# Substitutions in a nanobody against a GyrI-like protein

The target is a GyrI-like small molecule binding domain-containing protein from Bhargavaea.

Target sequence: MKLKTVNKQFRLVGVKGTGAFEEFGTLVPKAAQEVIVRSGGIESVAGKEIAVFEPKKSHDHLEGEFYVGLLVDVPLDKVPLGMTYMEVLGHYATARGTMEDLQGLHAALLKQTMESGFHINREEYIVEVYIPADTGEEVEIYLPILSQNTAG

Starting nanobody, numbered sequentially along its chain: QVQLVESGGGLVQAGGSLRLSCAASGSSVSDLTIGWYRQAPGKQRELVAAIYVNGRTSYADSVKGRFTISRGNAKNTVYLQMNSLSVEDTAVYYCAAEGLNPGATSWAALYDLYWGQGTQVTVSS

In silico complex, binder last:
Amino acid sequence: MKLKTVNKQFRLVGVKGTGAFEEFGTLVPKAAQEVIVRSGGIESVAGKEIAVFEPKKSHDHLEGEFYVGLLVDVPLDKVPLGMTYMEVLGHYATARGTMEDLQGLHAALLKQTMESGFHINREEYIVEVYIPADTGEEVEIYLPILSQNTAG
Amino acid sequence: QVQLVESGGGLVQAGGSLRLSCAASGSSVSDLTIGWYRQAPGKQRELVAAIYVNGRTSYADSVKGRFTISRGNAKNTVYLQMNSLSVEDTAVYYCAAEGLNPGATSWAALYDLYWGQGTQVTVSS
Repeated sequence: MKLKTVNKQFRLVGVKGTGAFEEFGTLVPKAAQEVIVRSGGIESVAGKEIAVFEPKKSHDHLEGEFYVGLLVDVPLDKVPLGMTYMEVLGHYATARGTMEDLQGLHAALLKQTMESGFHINREEYIVEVYIPADTGEEVEIYLPILSQNTAG
Repeated sequence: QVQLVESGGGLVQAGGSLRLSCAASGSSVSDLTIGWYRQAPGKQRELVAAIYVNGRTSYADSVKGRFTISRGNAKNTVYLQMNSLSVEDTAVYYCAAEGLNPGATSWAALYDLYWGQGTQVTVSS
């Protein structure tokens, strides 16, 4: 498999969550319900939702921050109470797959990234874009990476 | 679970050499991206050298040409050869490894980073 890389910017309006990395599977859907309640009239790009996640910085770093919200294509001057407008810009390794195999998709992308000689940029958010589809929801993952700009 | 143990630090005169070792357990070093970091008093921790899964290496400009990172698969150890040392190289040196966390039940916990305890390098003039 070949690793796909891109430079990309994301704009979102979302709600902040925090908690244990091991509990994100429960916490993120809960935050997504809050987005539904608060987002009042904001139009997402093609119905897409987005989440951004703080990466683990060490084995002992057990809790992290995330934002869940709506993908937007223009900056917003006003956001609903309890929501935040954000821009995230980075260089990413990326993969697309189904929500049914989300953990497997992340594992495969991480493995490909390491095998391709990239270092994860732990100062940037990991990005998931959720895409409505006829047979179920799909996801694009964007893993922030540092370039291979030095030879030994 | 990946564990890393650094060794090889100590006191050395300027112009001298040291070789640091990062012994890994819980995974093969050939499946990990391993970096050497250093932190001098009052400074932020900085990456000085890395060896990637594909065998490529990278170096900070401040150490390029003087430091060499390498992998010894038989001993499951990553080495940092440090030559032409100067007082500015005085720091605690840490190794760190990126790899899958086999115990993770959530994808967010898969993106793990394992740190060693550090080894002191002191360069005297």

All structures and binding outcomes here are computational estimates, and none has been measured.

## Tyr52→Phe + Gly99→Lys

Variant Tyr52→Phe + Gly99→Lys, modelled against the target, shows a gain in affinity over the starting design. In CDR2, Phe52 rests against the target's Gly117, Phe118 and His119 just as tyrosine does, so the hydroxyl appears dispensable. In CDR3, position 99 only grazes the target's Met114 with either residue. These similar contacts do not explain the gain. Both substitutions are carried forward as the running best.

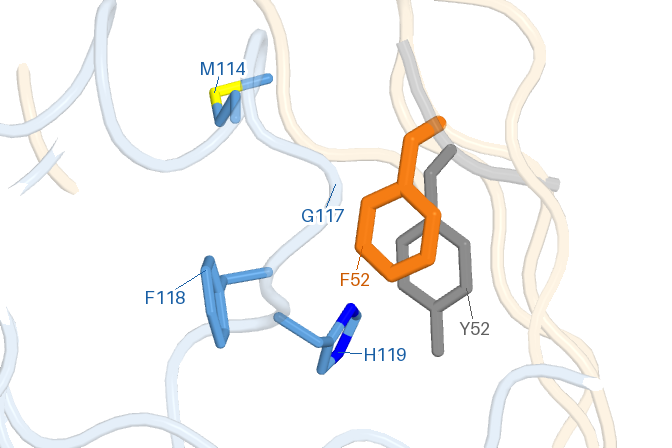
Tyr52→Phe, with the old side chain in gray, the new one in orange, and target residues Met114, Gly117, Phe118 and His119 in blue. Only one of the repeated predictions is pictured each time, with dashes for its possible hydrogen bonds; the text follows the consensus of the predictions, so the two can differ.

## Trp107→Pro + Asp112→Ser

For the binder in complex with the target, Trp107→Pro + Asp112→Ser is predicted to be strongly affinity-reducing. In CDR3, Trp107 lies among the target's hydrophobic Phe21, Phe24, Phe53 and Ile126. Proline keeps only Phe53 of these, meets the target's His106 and Glu128, and may constrain the loop. Ser112 loses aspartate's salt bridge to the target's Lys56 and hydrogen bond to its His59. Either change could be costly, and neither is kept.

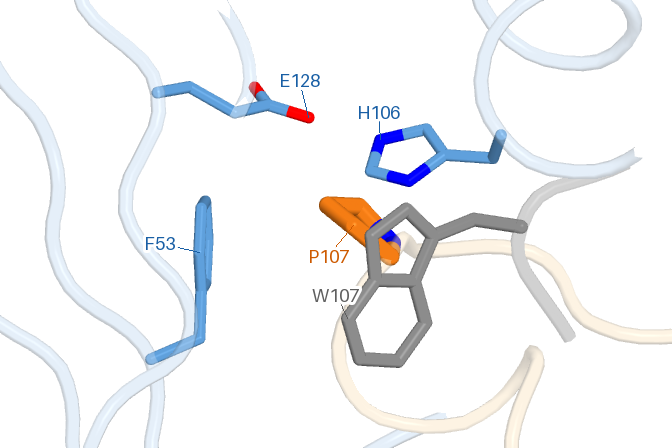
Trp107→Pro near target residues Phe53, His106 and Glu128, with the old binder laid onto the new pose.

## Ser58→Gly + Tyr111→Phe

As far as predicted binding goes, Ser58→Gly + Tyr111→Phe is highly detrimental. Tyr111 in CDR3 hydrogen-bonds to the target's His106 and nestles against its Leu110, Ile126 and Leu143. Phenylalanine loses that bond and shifts toward the target's Met114 and Ile120, suggesting that the hydroxyl positions the ring. Gly58 in CDR2 also loosens a contact with the target's Thr150. The running best stands.

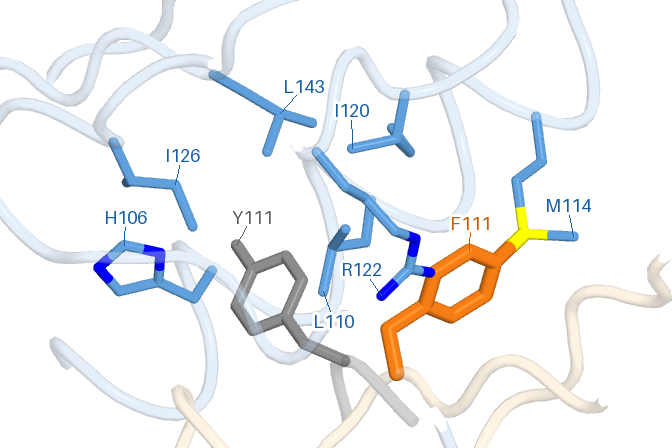
Tyr111→Phe among target residues including His106, Leu110, Met114 and Ile126.

## Phe52→Leu + Thr57→Ser + Ala108→Gly

Variant Phe52→Leu + Thr57→Ser + Ala108→Gly shows a large computed loss in affinity and is dropped. Leu52 leaves the target's Gly117, Phe118 and His119 for its Met114 and Glu115, perhaps because a flat ring fits the original surface better than a branched chain. Gly108 in CDR3 gives up alanine's contact with the target's Glu22. Position 57 in CDR2 makes no lasting contact either way.

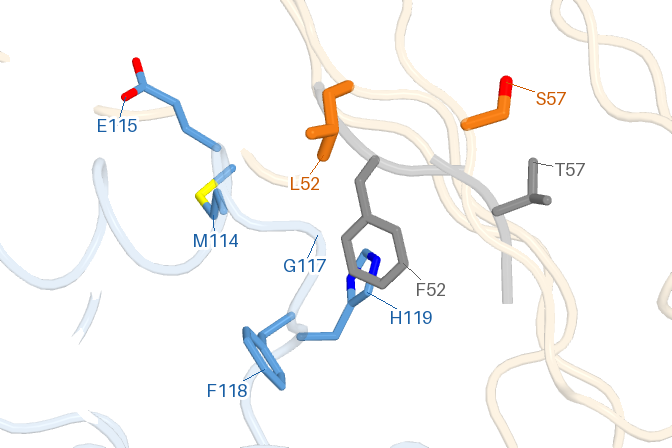
Phe52→Leu + Thr57→Ser with target residues Met114, Glu115, Gly117, Phe118 and His119.

## Phe52→Tyr + Thr105→Arg + Leu113→Asp

In the complex, Phe52→Tyr + Thr105→Arg + Leu113→Asp is expected to reduce affinity sharply. The variant cannot be placed reliably, so its contacts are unknown. In the running best, CDR3's Thr105 has a backbone hydrogen bond to the target's Gln103, and Leu113 lies against its Lys57 and Arg122. Since the starting design accommodates Tyr52, the new charges are likelier causes. Nothing is carried forward.

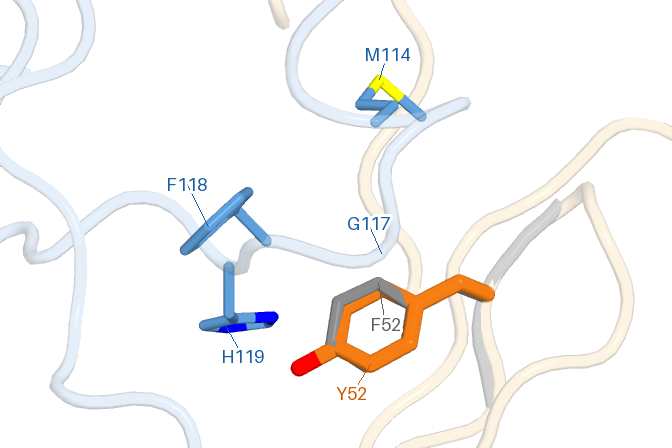
Phe52→Tyr laid onto the earlier design's pose, beside target residues Met114, Gly117, Phe118 and His119.

## Ala108→Leu + Tyr111→Ile

For modelled binding, Ala108→Leu + Tyr111→Ile is detrimental. Leu108 trades the target's Glu22 for its Phe21 and Phe24, a reasonable hydrophobic match. Ile111, however, reaches only the target's Leu110 and Met114, losing the hydrogen bonds to its His106 and Arg122. Any benefit at binder position 108 seems too small to offset this, and the running best is unchanged.

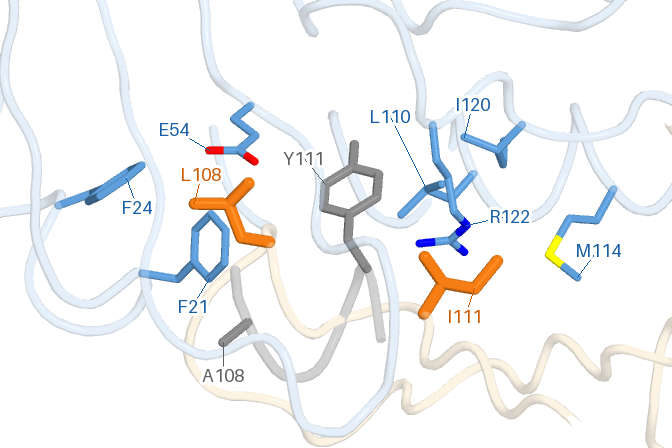
Ala108→Leu + Tyr111→Ile with target residues including Phe21, Phe24, Leu110 and Met114.

## Arg56→Asn + Ala109→Gly

Variant Arg56→Asn + Ala109→Gly gives a predicted loss in affinity. Arg56 in CDR2 hydrogen-bonds to the backbone of the target's Ser116, whereas the shorter asparagine merely brushes its Glu115. Position 109 in CDR3 has no persistent partner before or after, though glycine may make the loop floppier. Neither substitution is kept.

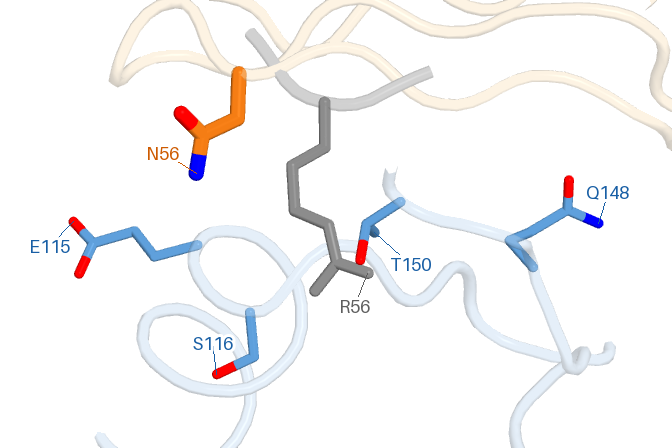
Arg56→Asn with target residues Glu115, Ser116, Gln148 and Thr150.

## Lys99→Asn + Trp107→Leu

For the bound nanobody, Lys99→Asn + Trp107→Leu is computed to be about affinity-neutral. Asn99 loses only a glancing contact with the target's Met114. Leu107 gives up the target's Phe21, Phe24, Phe53 and Ile126 and leans on its His106 instead. The contacts do not explain why this costs so little, but tryptophan is apparently replaceable here. The running best retains Lys99 and Trp107.

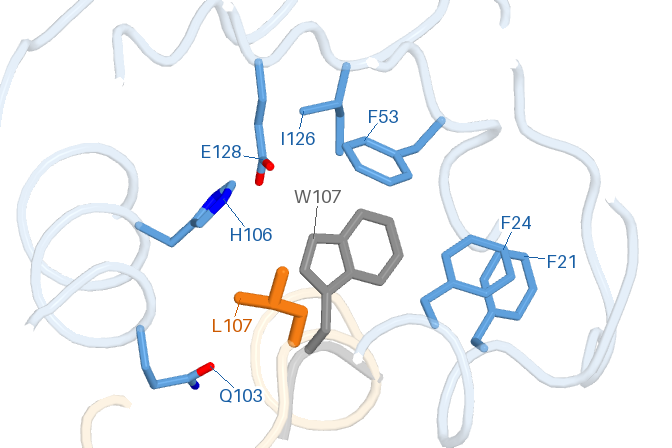
Trp107→Leu among target residues including Phe21, Phe24, Phe53, His106 and Ile126.

## Ala109→Glu + Asp112→Thr

As far as binding the target goes, Ala109→Glu + Asp112→Thr is predicted to be beneficial. The salt bridge to the target's Lys56 moves along CDR3, from Asp112 to the previously unengaged position 109. Thr112 still touches the target's Lys56 and His59 and adds its Ser58, while binder Trp107 gains contacts with the target's Leu102 and Gln103. The pair may work together, with glutamate taking over the charge pairing. Both join the running best.

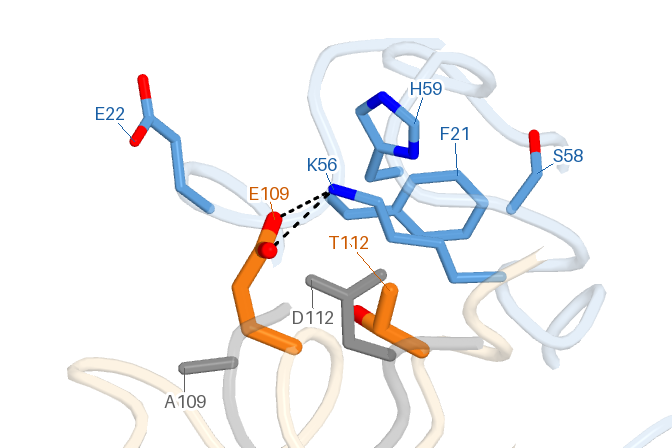
Ala109→Glu + Asp112→Thr with target residues Phe21, Glu22, Lys56, Ser58 and His59.

## Ser106→Arg + Tyr111→Trp + Leu113→Tyr

Variant Ser106→Arg + Tyr111→Trp + Leu113→Tyr shows a steep loss in predicted affinity and is discarded. In the running best, Ser106 skims the target's Phe21, Glu22 and Gln103, Tyr111 bonds to its His106, and Leu113 rests on its Arg122. All three CDR3 side chains grow, so crowding is plausible, but there is no dependable model of the new complex to confirm it.

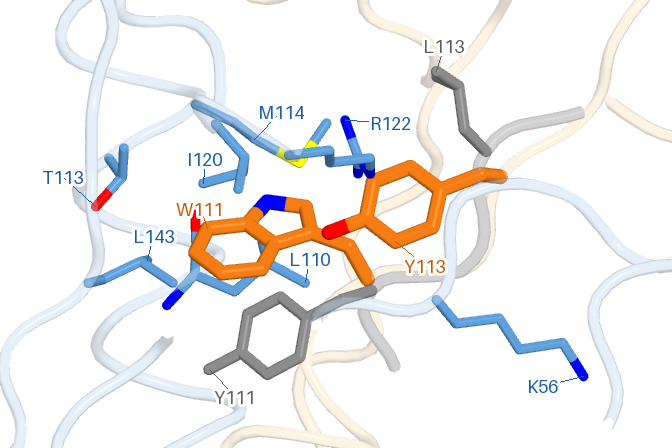
Tyr111→Trp + Leu113→Tyr laid onto the earlier design's pose, near target residues including Lys56, Leu110, Arg122 and Leu143.

## Ala50→Gly + Ser106→Leu + Tyr111→Arg

In the complex, Ala50→Gly + Ser106→Leu + Tyr111→Arg is predicted to be a strongly affinity-reducing change, and its binding geometry is uncertain. Gly50 removes the CDR2 methyl group beside the target's His119, and Leu106 adds bulk at a lightly engaged position. Arg111 would bring a charge among the target's Leu110, Ile126 and Leu143, probably a poor match. The running best stays.

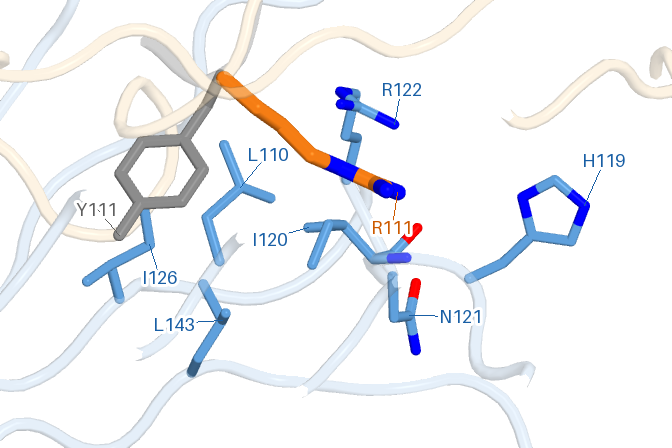
Tyr111→Arg laid onto the earlier design's pose, near target residues including Leu110, Arg122, Ile126 and Leu143.

## Thr33→Met + Glu109→Ala

For computed binding, Thr33→Met + Glu109→Ala is severely detrimental. Met33 in CDR1 meets the target's Met114 and His119 more fully than threonine does, but binder Glu98 loses its hydrogen bond to that histidine. Ala109 loses the salt bridge to the target's Lys56. Earlier designs with Ala109 have Asp112 to supply that bridge, so lacking both acids may be the problem. Neither substitution is adopted.

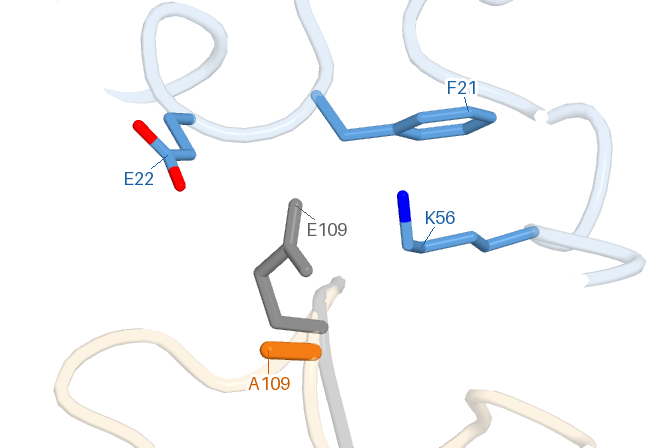
Glu109→Ala with target residues Phe21, Glu22 and Lys56.

## Gly35→His + Phe52→Thr + Asn54→Ser

Variant Gly35→His + Phe52→Thr + Asn54→Ser, modelled against the target, loses affinity and is set aside. His35 in CDR1 gains a hydrogen bond to the target's His119, while binder Glu98 loses its own. In CDR2, Thr52 keeps only the target's Gly117 from the ring's contacts, and Ser54 lacks asparagine's bond to the backbone of target Glu115. The new interaction apparently cannot repay these losses.

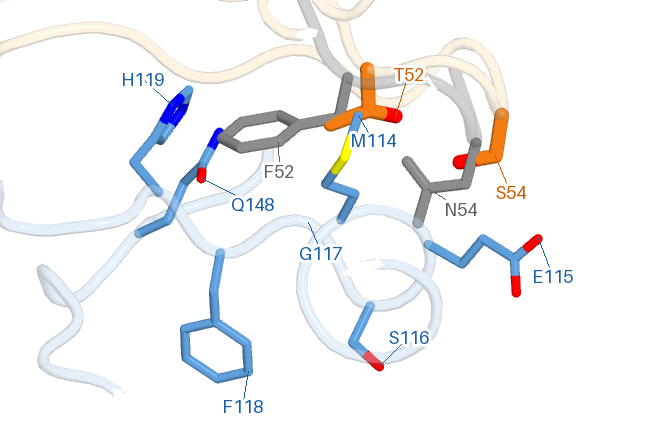
Phe52→Thr + Asn54→Ser with target residues including Glu115, Gly117, Phe118 and His119.

## Ser28→Thr + Gly103→Asp + Thr105→Ser

For the binder in complex with the target, Ser28→Thr + Gly103→Asp + Thr105→Ser is predicted to be affinity-enhancing. Positions 28 in CDR1 and 103 in CDR3 have no consistent target contact before or after, and position 105 only grazes the target's Gln103. The contacts offer no explanation, although an effect on loop shape is possible. All three enter the running best.

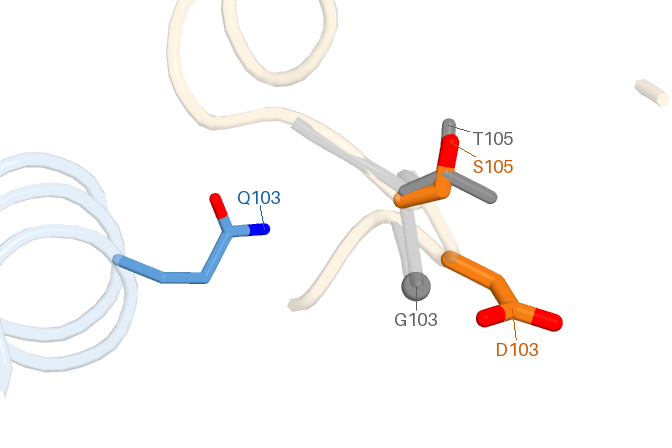
Gly103→Asp + Thr105→Ser in the binder, with the target's Gln103.

## Phe52→Asn + Val53→Leu + Leu113→Phe

As far as expected binding goes, Phe52→Asn + Val53→Leu + Leu113→Phe is very detrimental. Asn52 exchanges the ring's broad contact for a hydrogen bond to the backbone of target Glu115. Neighboring Leu53 keeps the target's Met114 but loses its Glu115. Phe113 stays against the target's Arg122 and adds a backbone bond to its His59, so the damage more likely arises in CDR2. The running best holds.

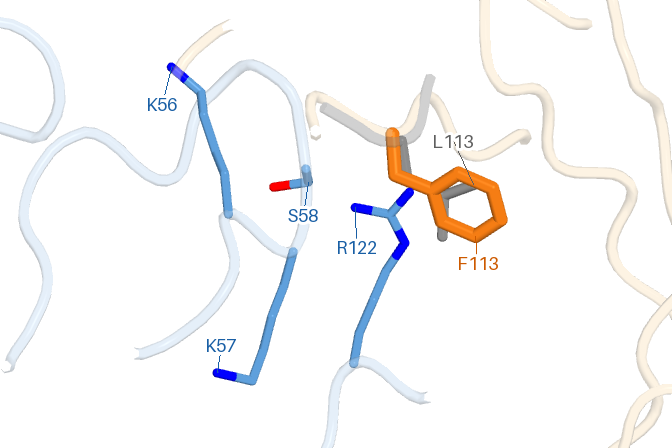
Leu113→Phe with target residues Lys56, Lys57, Ser58 and Arg122.

## Glu98→Asp + Glu109→Gln + Tyr111→Ile

Variant Glu98→Asp + Glu109→Gln + Tyr111→Ile gives a large predicted loss in affinity and is not kept. In CDR3, Asp98 preserves the salt bridge to the target's Arg122 but seems too short to bond to its His119 as well. Uncharged Gln109 loses the bridge to the target's Lys56, and Ile111 again forfeits its His106, Ile126 and Leu143. These losses probably add up.

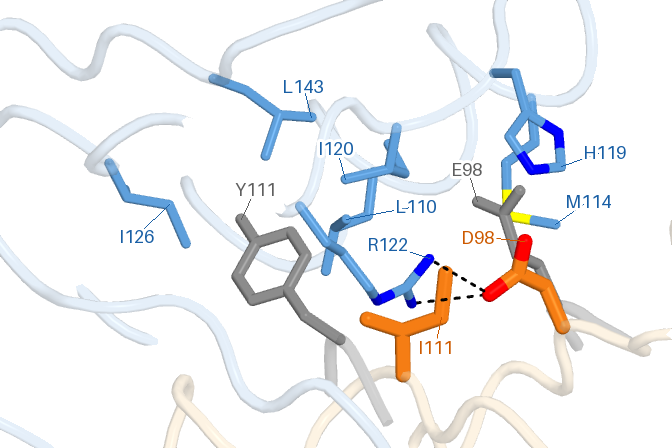
Glu98→Asp + Tyr111→Ile with target residues including Leu110, Met114, His119 and Arg122.

## Glu98→Lys + Tyr111→Thr

In the complex, Glu98→Lys + Tyr111→Thr is computed to reduce affinity greatly. No trustworthy arrangement emerges, so the explanation rests on the old contacts. Lys98 would put a positive charge where glutamate pairs with the target's Arg122, and Thr111 is probably too small to span tyrosine's site. Neither is carried forward.

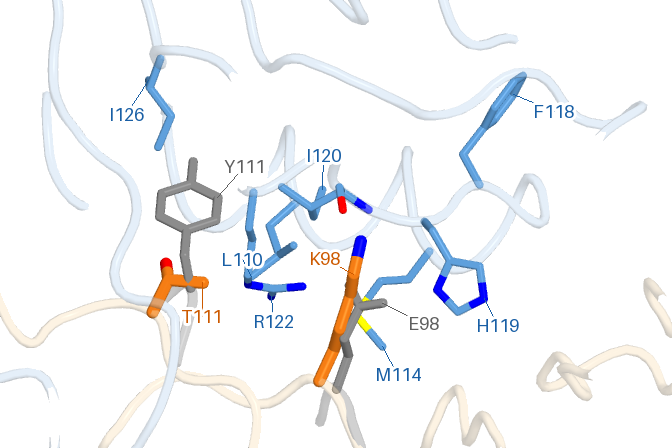
Glu98→Lys + Tyr111→Thr laid onto the earlier design's pose, near target residues including Leu110, His119, Arg122 and Ile126.

## The final design

The overall best combines Ser28→Thr + Tyr52→Phe + Gly99→Lys + Gly103→Asp + Thr105→Ser + Ala109→Glu + Asp112→Thr. It is predicted to bind far better than the starting nanobody, with a confidently modelled interface.

Final sequence: QVQLVESGGGLVQAGGSLRLSCAASGSTVSDLTIGWYRQAPGKQRELVAAIFVNGRTSYADSVKGRFTISRGNAKNTVYLQMNSLSVEDTAVYYCAAEKLNPDASSWAELYTLYWGQGTQVTVSS

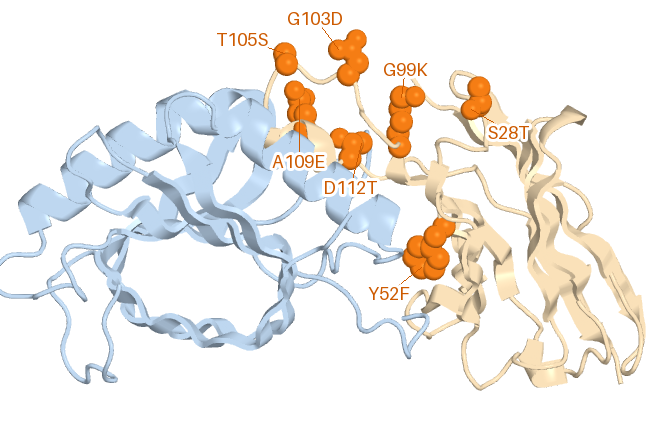
The whole final complex, with the target pale blue, the binder pale orange, and side chains that differ from the start as orange spheres.

## What this target wants from a binder

The predictions favor an interface led by CDR3 and supported by CDR2. Every variant combines substitutions, so preferences at single positions are inferences.

In CDR3, they favor tyrosine at 111, its ring against the target's Leu110, Ile126 and Leu143 and its hydroxyl bonded to the target's His106. Every variant replacing it fares worse. They also favor glutamate at 98, long enough to reach the target's His119 and Arg122, and an acid facing its Lys56, best supplied here by Glu109 alongside Thr112. Position 107 suits a sizeable hydrophobic residue, tryptophan or apparently leucine, and Leu113 suits the flank of the target's Arg122.

In CDR2, they favor an aromatic ring at 52 over the target's Gly117, Phe118 and His119, with binder Asn54 and Arg56 hydrogen-bonding to the nearby target backbone.

The predictions argue against small or aliphatic residues at binder position 52, proline at 107, positive charge at 98 or 111, several bulkier CDR3 residues at once, and leaving the target's Lys56 without an acidic partner.